Researcher: The binder covers a patch of strands and adjoining loops on bacterial large ribosomal subunit protein uL24. It is an antibody Fv, numbered sequentially along each chain.

Target: MELRTGDRVKVVSGKDRGKESRVAHVYPGKNKVIVEGVATAKRHTKPRGQTMQGGIVDKDMPIDASNVMIVCPSCGPTRIGHQFDMDGRKRRVCVRCGGDL

Starting design: VH: DVQLQESGPSLVKPSQTLSLTCSVTGDSVRFGGWSWIRKFPGNRLEYMGYVNYKGDAYYNPSLKSRISITRDTSKNQYYLDLNSVTTEDTATYYCANVFLDYWGQGTLVTVSA VL: DIVLTQSPATLSVTPGNSVSLSCRASQSVDEYVHWYQQKSHESPRLLIKYASELESGIPSRFSGSGSGTDFTLSINSVETEDFGMYFCQQATNGLPTFGGGTKLEIK

Predicted complex (target, then binder):
Amino acid sequence: MELRTGDRVKVVSGKDRGKESRVAHVYPGKNKVIVEGVATAKRHTKPRGQTMQGGIVDKDMPIDASNVMIVCPSCGPTRIGHQFDMDGRKRRVCVRCGGDL
Amino acid sequence: DVQLQESGPSLVKPSQTLSLTCSVTGDSVRFGGWSWIRKFPGNRLEYMGYVNYKGDAYYNPSLKSRISITRDTSKNQYYLDLNSVTTEDTATYYCANVFLDYWGQGTLVTVSA
Amino acid sequence: DIVLTQSPATLSVTPGNSVSLSCRASQSVDEYVHWYQQKSHESPRLLIKYASELESGIPSRFSGSGSGTDFTLSINSVETEDFGMYFCQQATNGLPTFGGGTKLEIK
């Protein structure tokens, strides 16, 4: 899983194909992400006590990370490559232009 | 913060090679991608090309026979060489990262006899 | 090559009025257009990313819209500091191209 919170992504498969937004959350062990405004489902909230009424809220549901591509500022949707810095830490790069993602 | 600074001659004679240096601070040129752009006297911008993290260069097709973009990671610099210049190459030359969100201040290069 | 055509070439405006600048791509570029401002004696400044995303630190009177081939930069209530050149730039092929620019000048 190479996606991070805050990444701009394009949905490349599924019902939301073509939508672009930011990654809100990453689930590394499940290879899933939440993308803002993507896979939105309406959820009924439970009432709190007898004097509070429940409501309908929108929730963005996790989708498989394979359903999105990161958007490079210079290349558009792209694949993630890697380079190591001087501390041995892995840096994500656009495979096309080399820009640091 | 990444900072870029162009340096080189302000006057070049026709048929010579224009050579410019971009000095980068705040990041290493071995990471990312690094571009050259120029602005002509009529305010037209032209993207010239870039060098990527592997040291591979990619050029605007209109310049491909005359342009070379290289880097020196030990000096944290990258370079533009433009061969066989004419007066039509008179422009302000900018270095920038490949995302074009960090730019140098620009350097005016005049090509005249 | 993807050609970006900006219109008008020059736009004269009285401060306080609103304007729109056009950028048309020769083929679809989805949302991958960025907008820059360049004032006299300055380097280009990124204003708008991805057709409509305002860059941090840019005044909210700037906005962008469009997708595919037709893009618009709007300036609501132009201020005197806004005069200068405006460029669109496509970001789809790894080698960007710029539009020809629109000069925004005082009427």

Modeller: The structures and all effects on binding are computed, not measured. Binder residues carry VH or VL; the rest are the target's. Each mutant is compared with the parent, the best design so far.

Researcher: What does VH Y53I do?

Modeller: It comes out far behind in the prediction. VH Tyr53, in CDR-H2, rests against target Gln83, Val93 and Gly98. Branched isoleucine probably cannot cover that span like a flat ring, though the mutant has no reliable pose to inspect.

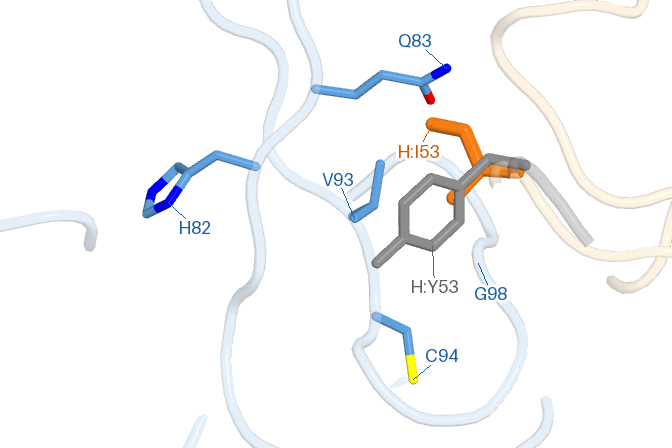
VH Y53I on the parent's pose near target Gln83, Val93 and Gly98, with the old side chain gray, the new orange and target residues blue. In every panel, a dashed line is a polar contact in that particular model; the text follows the consensus of the predictions, so the two can differ.

Researcher: And VL Y32G, in CDR-L1?

Modeller: It is expected to reduce affinity sharply. VL Tyr32 hydrogen-bonds to target Glu20 and lies against it, Val71, Gly76 and Pro77. Glycine has no side chain for either job, and its placement is uncertain.

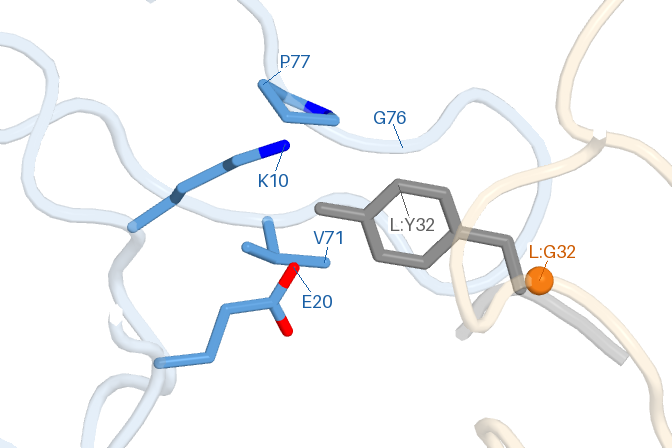
VL Y32G on the parent's pose, near target Glu20, Val71, Gly76 and Pro77.

Researcher: What about VL T92S?

Modeller: It underperforms in silico. VL Thr92, in CDR-L3, only grazes target Ser74, Cys75 and Arg96, and the serine mutant yields no trustworthy pose. The contacts don't explain the loss.

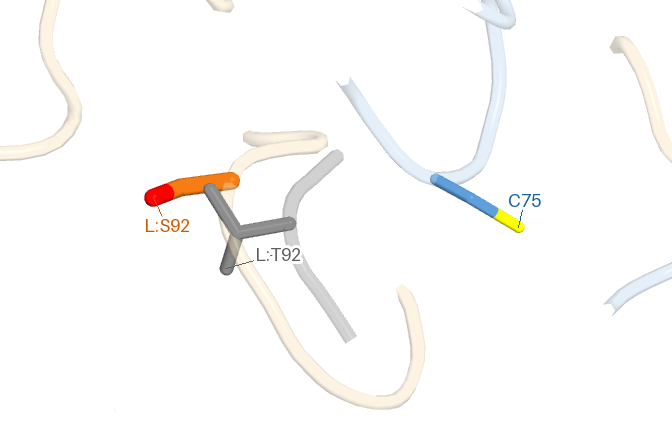
VL T92S beside target Cys75.

Researcher: How does VH F31W fare?

Modeller: It is predicted to destabilize the complex severely. VH Phe31, in CDR-H1, nestles against target Gln83, Phe84, Asp85 and Arg91. The larger indole may not fit, but no dependable pose shows this.

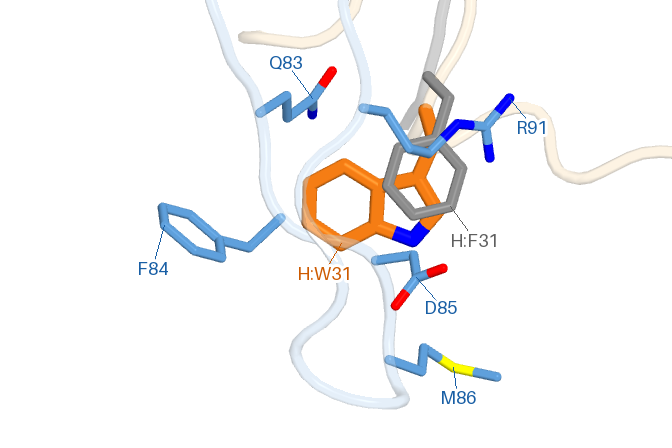
VH F31W on the parent's pose, near target Gln83, Phe84, Asp85 and Arg91.

Researcher: And VL Y50W?

Modeller: It comes out ahead in the prediction and becomes the parent. Both rings at this CDR-L2 position meet target Arg8, Val71 and Pro73, but the indole plausibly covers them more fully. VL Lys49 also no longer sits near the like-charged target Arg22, which may help.

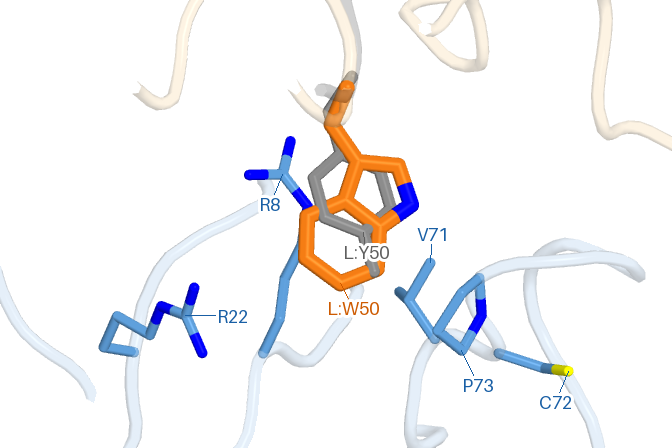
VL Y50W near target Arg8, Arg22, Val71 and Pro73.

Researcher: What happens with VL N93L?

Modeller: It is expected to reduce affinity. VL Asn93, in CDR-L3, just brushes target Ser74, Cys75 and Arg96, whereas leucine leans on Arg96. That added contact leaves the decline unexplained.

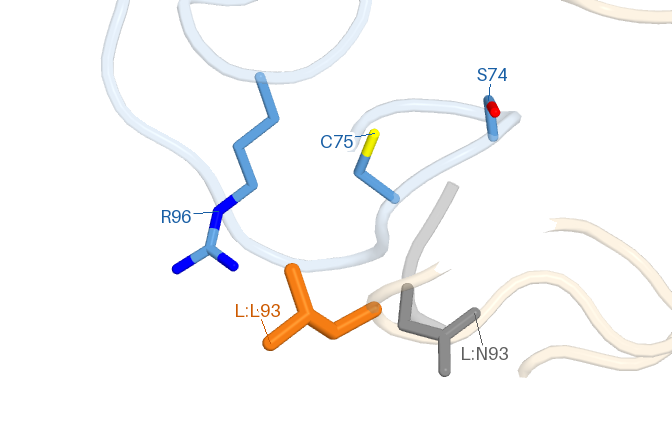
VL N93L near target Ser74, Cys75 and Arg96.

Researcher: And VL A91W, in the same loop?

Modeller: It underperforms badly in silico. VL Ala91 sits against target Ser74, and its backbone hydrogen-bonds to that of Gly76. So close an approach probably leaves no room for tryptophan, although the mutant's pose is unresolved.

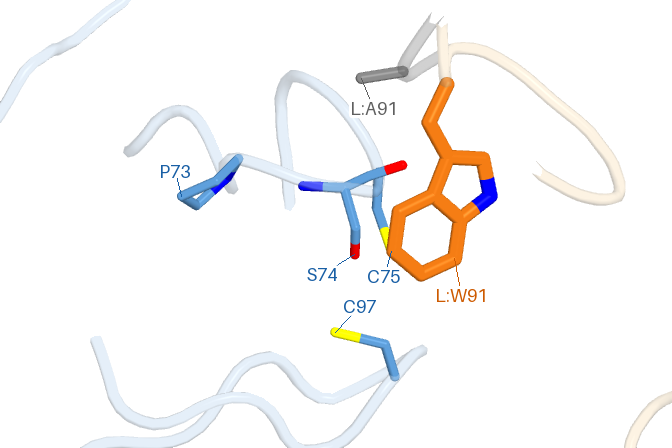
VL A91W on the parent's pose, near target Pro73, Ser74, Cys75 and Cys97.

Researcher: What does VH Y53S give?

Modeller: The prediction puts it far behind, without a credible pose. Serine keeps a hydroxyl but presumably falls short of target Gln83, Val93 and Gly98, which the tyrosine covers.

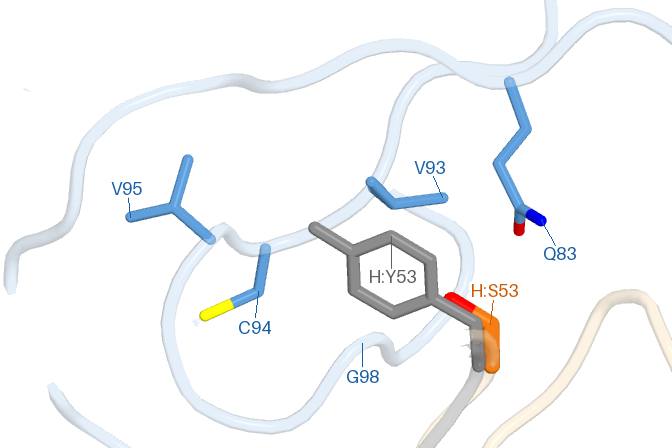
VH Y53S on the parent's pose, near target Gln83, Val93 and Gly98.

Researcher: And VH Y53R?

Modeller: It is predicted to destabilize the complex greatly, again with no settled pose. Arginine has reach but is flexible and charged. Together with isoleucine and serine, it suggests that the surface around target Val93 prefers an aromatic ring.

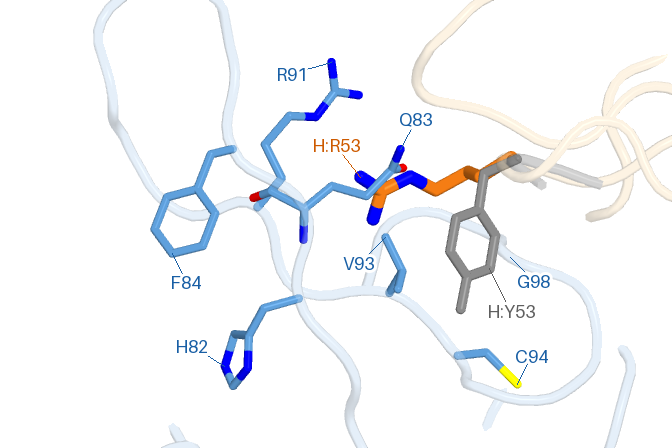
VH Y53R on the parent's pose, near target Gln83, Arg91, Val93 and Gly98.

Researcher: How about VH V98S, in CDR-H3?

Modeller: It comes out behind in the prediction. VH Val98 presses on target Cys97; serine gives that up and makes a backbone hydrogen bond to Ser74. The bond apparently does not repay the lost nonpolar contact.

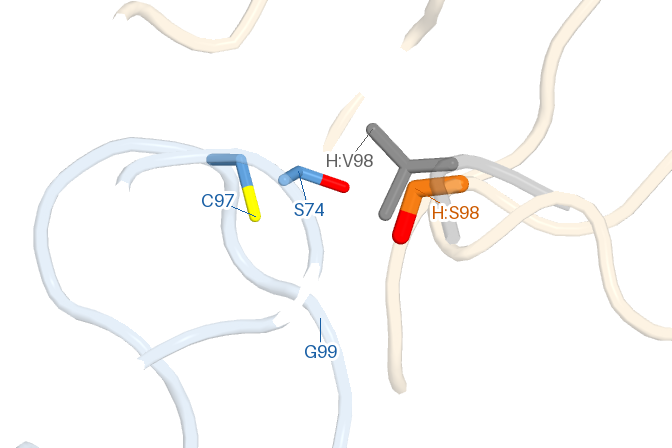
VH V98S near target Ser74, Cys97 and Gly99.

Researcher: And its neighbor, VH F99H?

Modeller: It is expected to enhance affinity, and joins VL Y50W in the parent. Phenylalanine lies against target Cys72, Pro73, Ser74, Gly99 and Asp100. Histidine stays on Pro73 and Gly99 while hydrogen-bonding to Ser74 and the Asp100 backbone, so a polar ring seems to suit these loops. VH Val98 also gains a backbone hydrogen bond to target Ser74, this time keeping its own side chain.

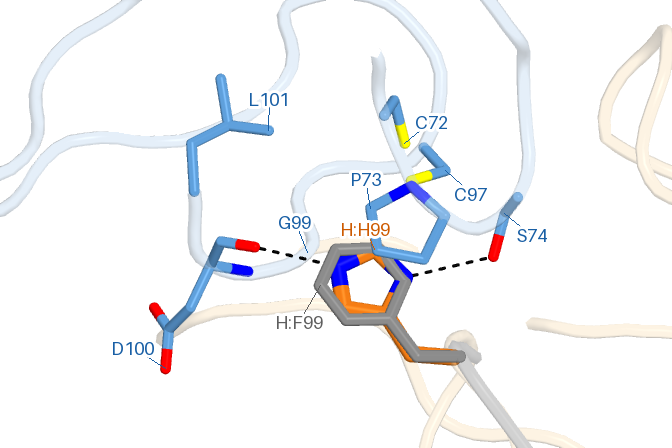
VH F99H near target Pro73, Ser74, Gly99 and Asp100.

Researcher: What follows from VH H99Q?

Modeller: It underperforms in silico. Glutamine retains the contacts with target Pro73 and Gly99 and the Asp100 backbone bond, but loses histidine's bond to Ser74. That loss, or the missing ring, seems to outweigh a new bond from VH Asn52 to the target Arg96 backbone and relief of a like-charge pairing between VH Asp27 and target Asp100.

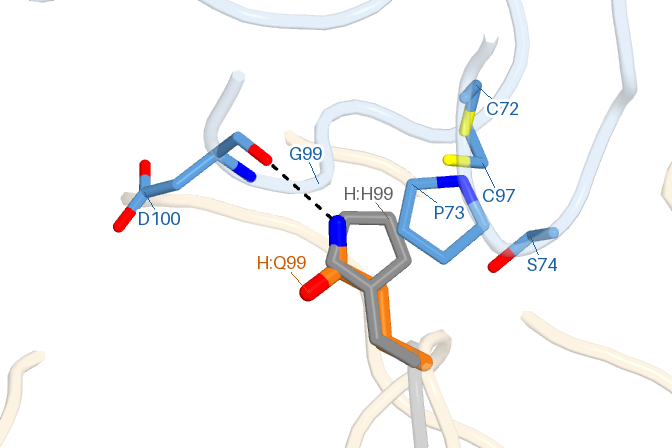
VH H99Q near target Pro73, Ser74, Gly99 and Asp100.

Researcher: And VH G33T, in CDR-H1?

Modeller: It is predicted to stabilize the complex and is carried forward. Glycine hardly reaches target Cys97, Gly98 and Gly99. Threonine fits against Cys97 and hydrogen-bonds to the backbones of Cys97 and Gly98, probably filling a small gap. VH Phe31 also picks up contact with target Met86.

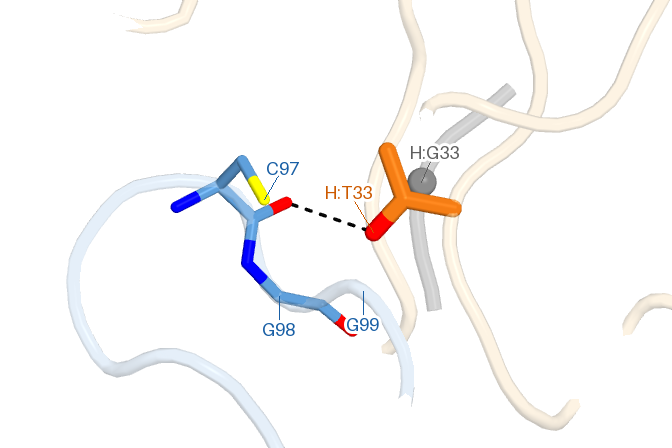
VH G33T near target Cys97, Gly98 and Gly99.

Researcher: What about VH T33N?

Modeller: It is expected to reduce affinity substantially. Asparagine bonds to the target Gly98 backbone and rests on that residue, but loses both interactions with Cys97. VH Arg30 also loses its backbone bond to target Gln83, and VH Phe31 its contact with Arg91. The longer side chain may displace the loop, and parting VH Asp27 from target Asp100 does not compensate.

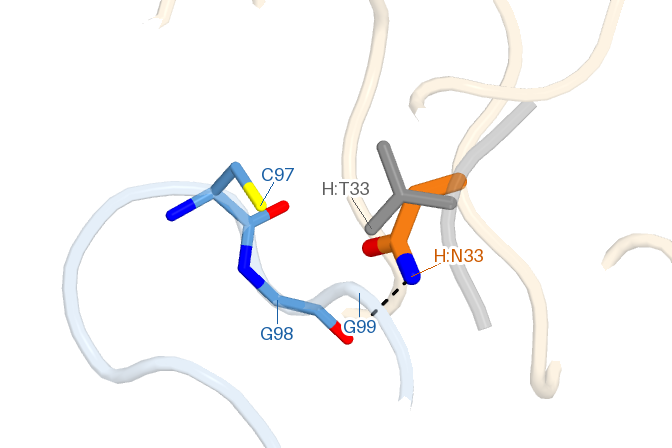
VH T33N near target Cys97, Gly98 and Gly99.

Researcher: How does VL Y32S compare?

Modeller: It comes out far behind in the prediction. Serine only skims target Gly76, losing the Glu20 hydrogen bond and the ring's packing. VH Arg30 and VH Phe31 also lose their hold on target Gln83, and VH Asp27 leaves Asp100, suggesting a wider shift. As with glycine, the side chain seems too small.

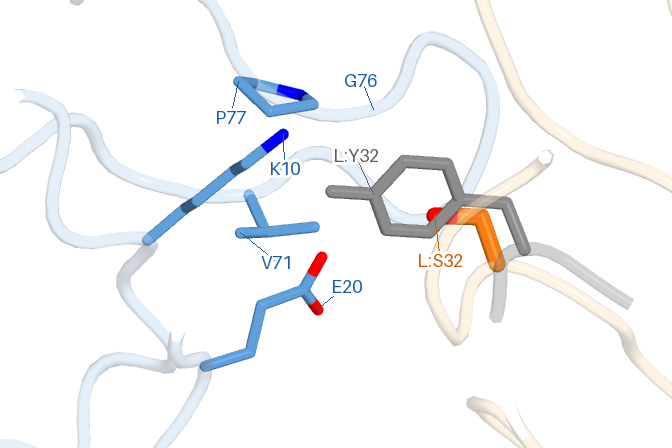
VL Y32S near target Glu20, Val71, Gly76 and Pro77.

Researcher: And VH H99D?

Modeller: It is predicted to destabilize the complex heavily. Histidine bridges target Ser74 and the Asp100 backbone. Aspartate lacks the ring and would bring negative charge near Asp100, so repulsion is plausible, but there is no reliable pose to check.

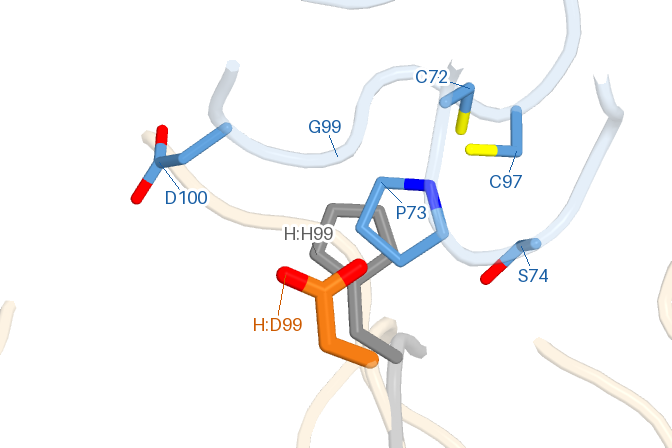
VH H99D on the parent's pose, near target Pro73, Ser74, Gly99 and Asp100.

Researcher: Which design is best overall?

Modeller: The one with VH G33T+F99H and VL Y50W. It far outperforms the start in silico, and its interface is modelled with confidence.

Final design: VH: DVQLQESGPSLVKPSQTLSLTCSVTGDSVRFGTWSWIRKFPGNRLEYMGYVNYKGDAYYNPSLKSRISITRDTSKNQYYLDLNSVTTEDTATYYCANVHLDYWGQGTLVTVSA VL: DIVLTQSPATLSVTPGNSVSLSCRASQSVDEYVHWYQQKSHESPRLLIKWASELESGIPSRFSGSGSGTDFTLSINSVETEDFGMYFCQQATNGLPTFGGGTKLEIK

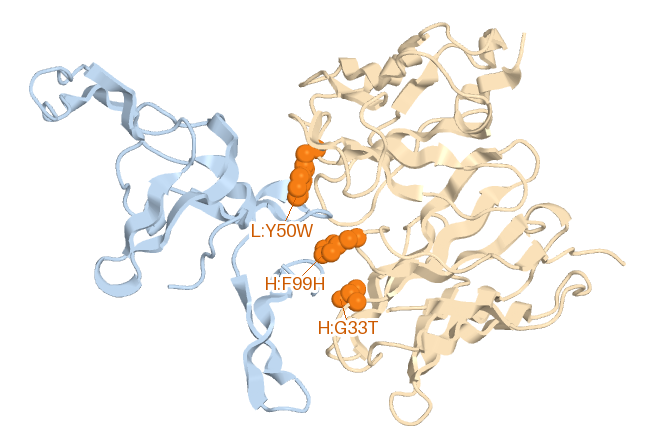
The final complex, with the target pale blue, the binder pale orange and the substituted side chains as orange spheres.

Researcher: What does this target want from a binder?

Modeller: The predictions favor aromatic rings on its strands: VH Phe31 by target Gln83 and Arg91, VH Tyr53 over Val93, VL Tyr32 between Glu20 and Pro77, and VL Trp50 across Arg8, Val71 and Pro73.

At its loops, they favor compact side chains that pack and hydrogen-bond together: VH Thr33 at target Cys97 and Gly98, and VH His99 at Ser74 and Asp100, with nonpolar VH Val98 against Cys97. Salt bridges from VL Asp30 to target Lys10 and from VL Glu53 to Arg8 and Arg22 persist, though no mutant tests them.

They disfavor giving up the rings at VH Tyr53 or VL Tyr32, putting tryptophan at VH Phe31 or VL Ala91, lengthening VH Thr33 to asparagine, or replacing VH His99 with glutamine or, especially, aspartate. Even the lightly engaged VL Thr92 and VL Asn93 fare better unchanged than with the substitutions tried.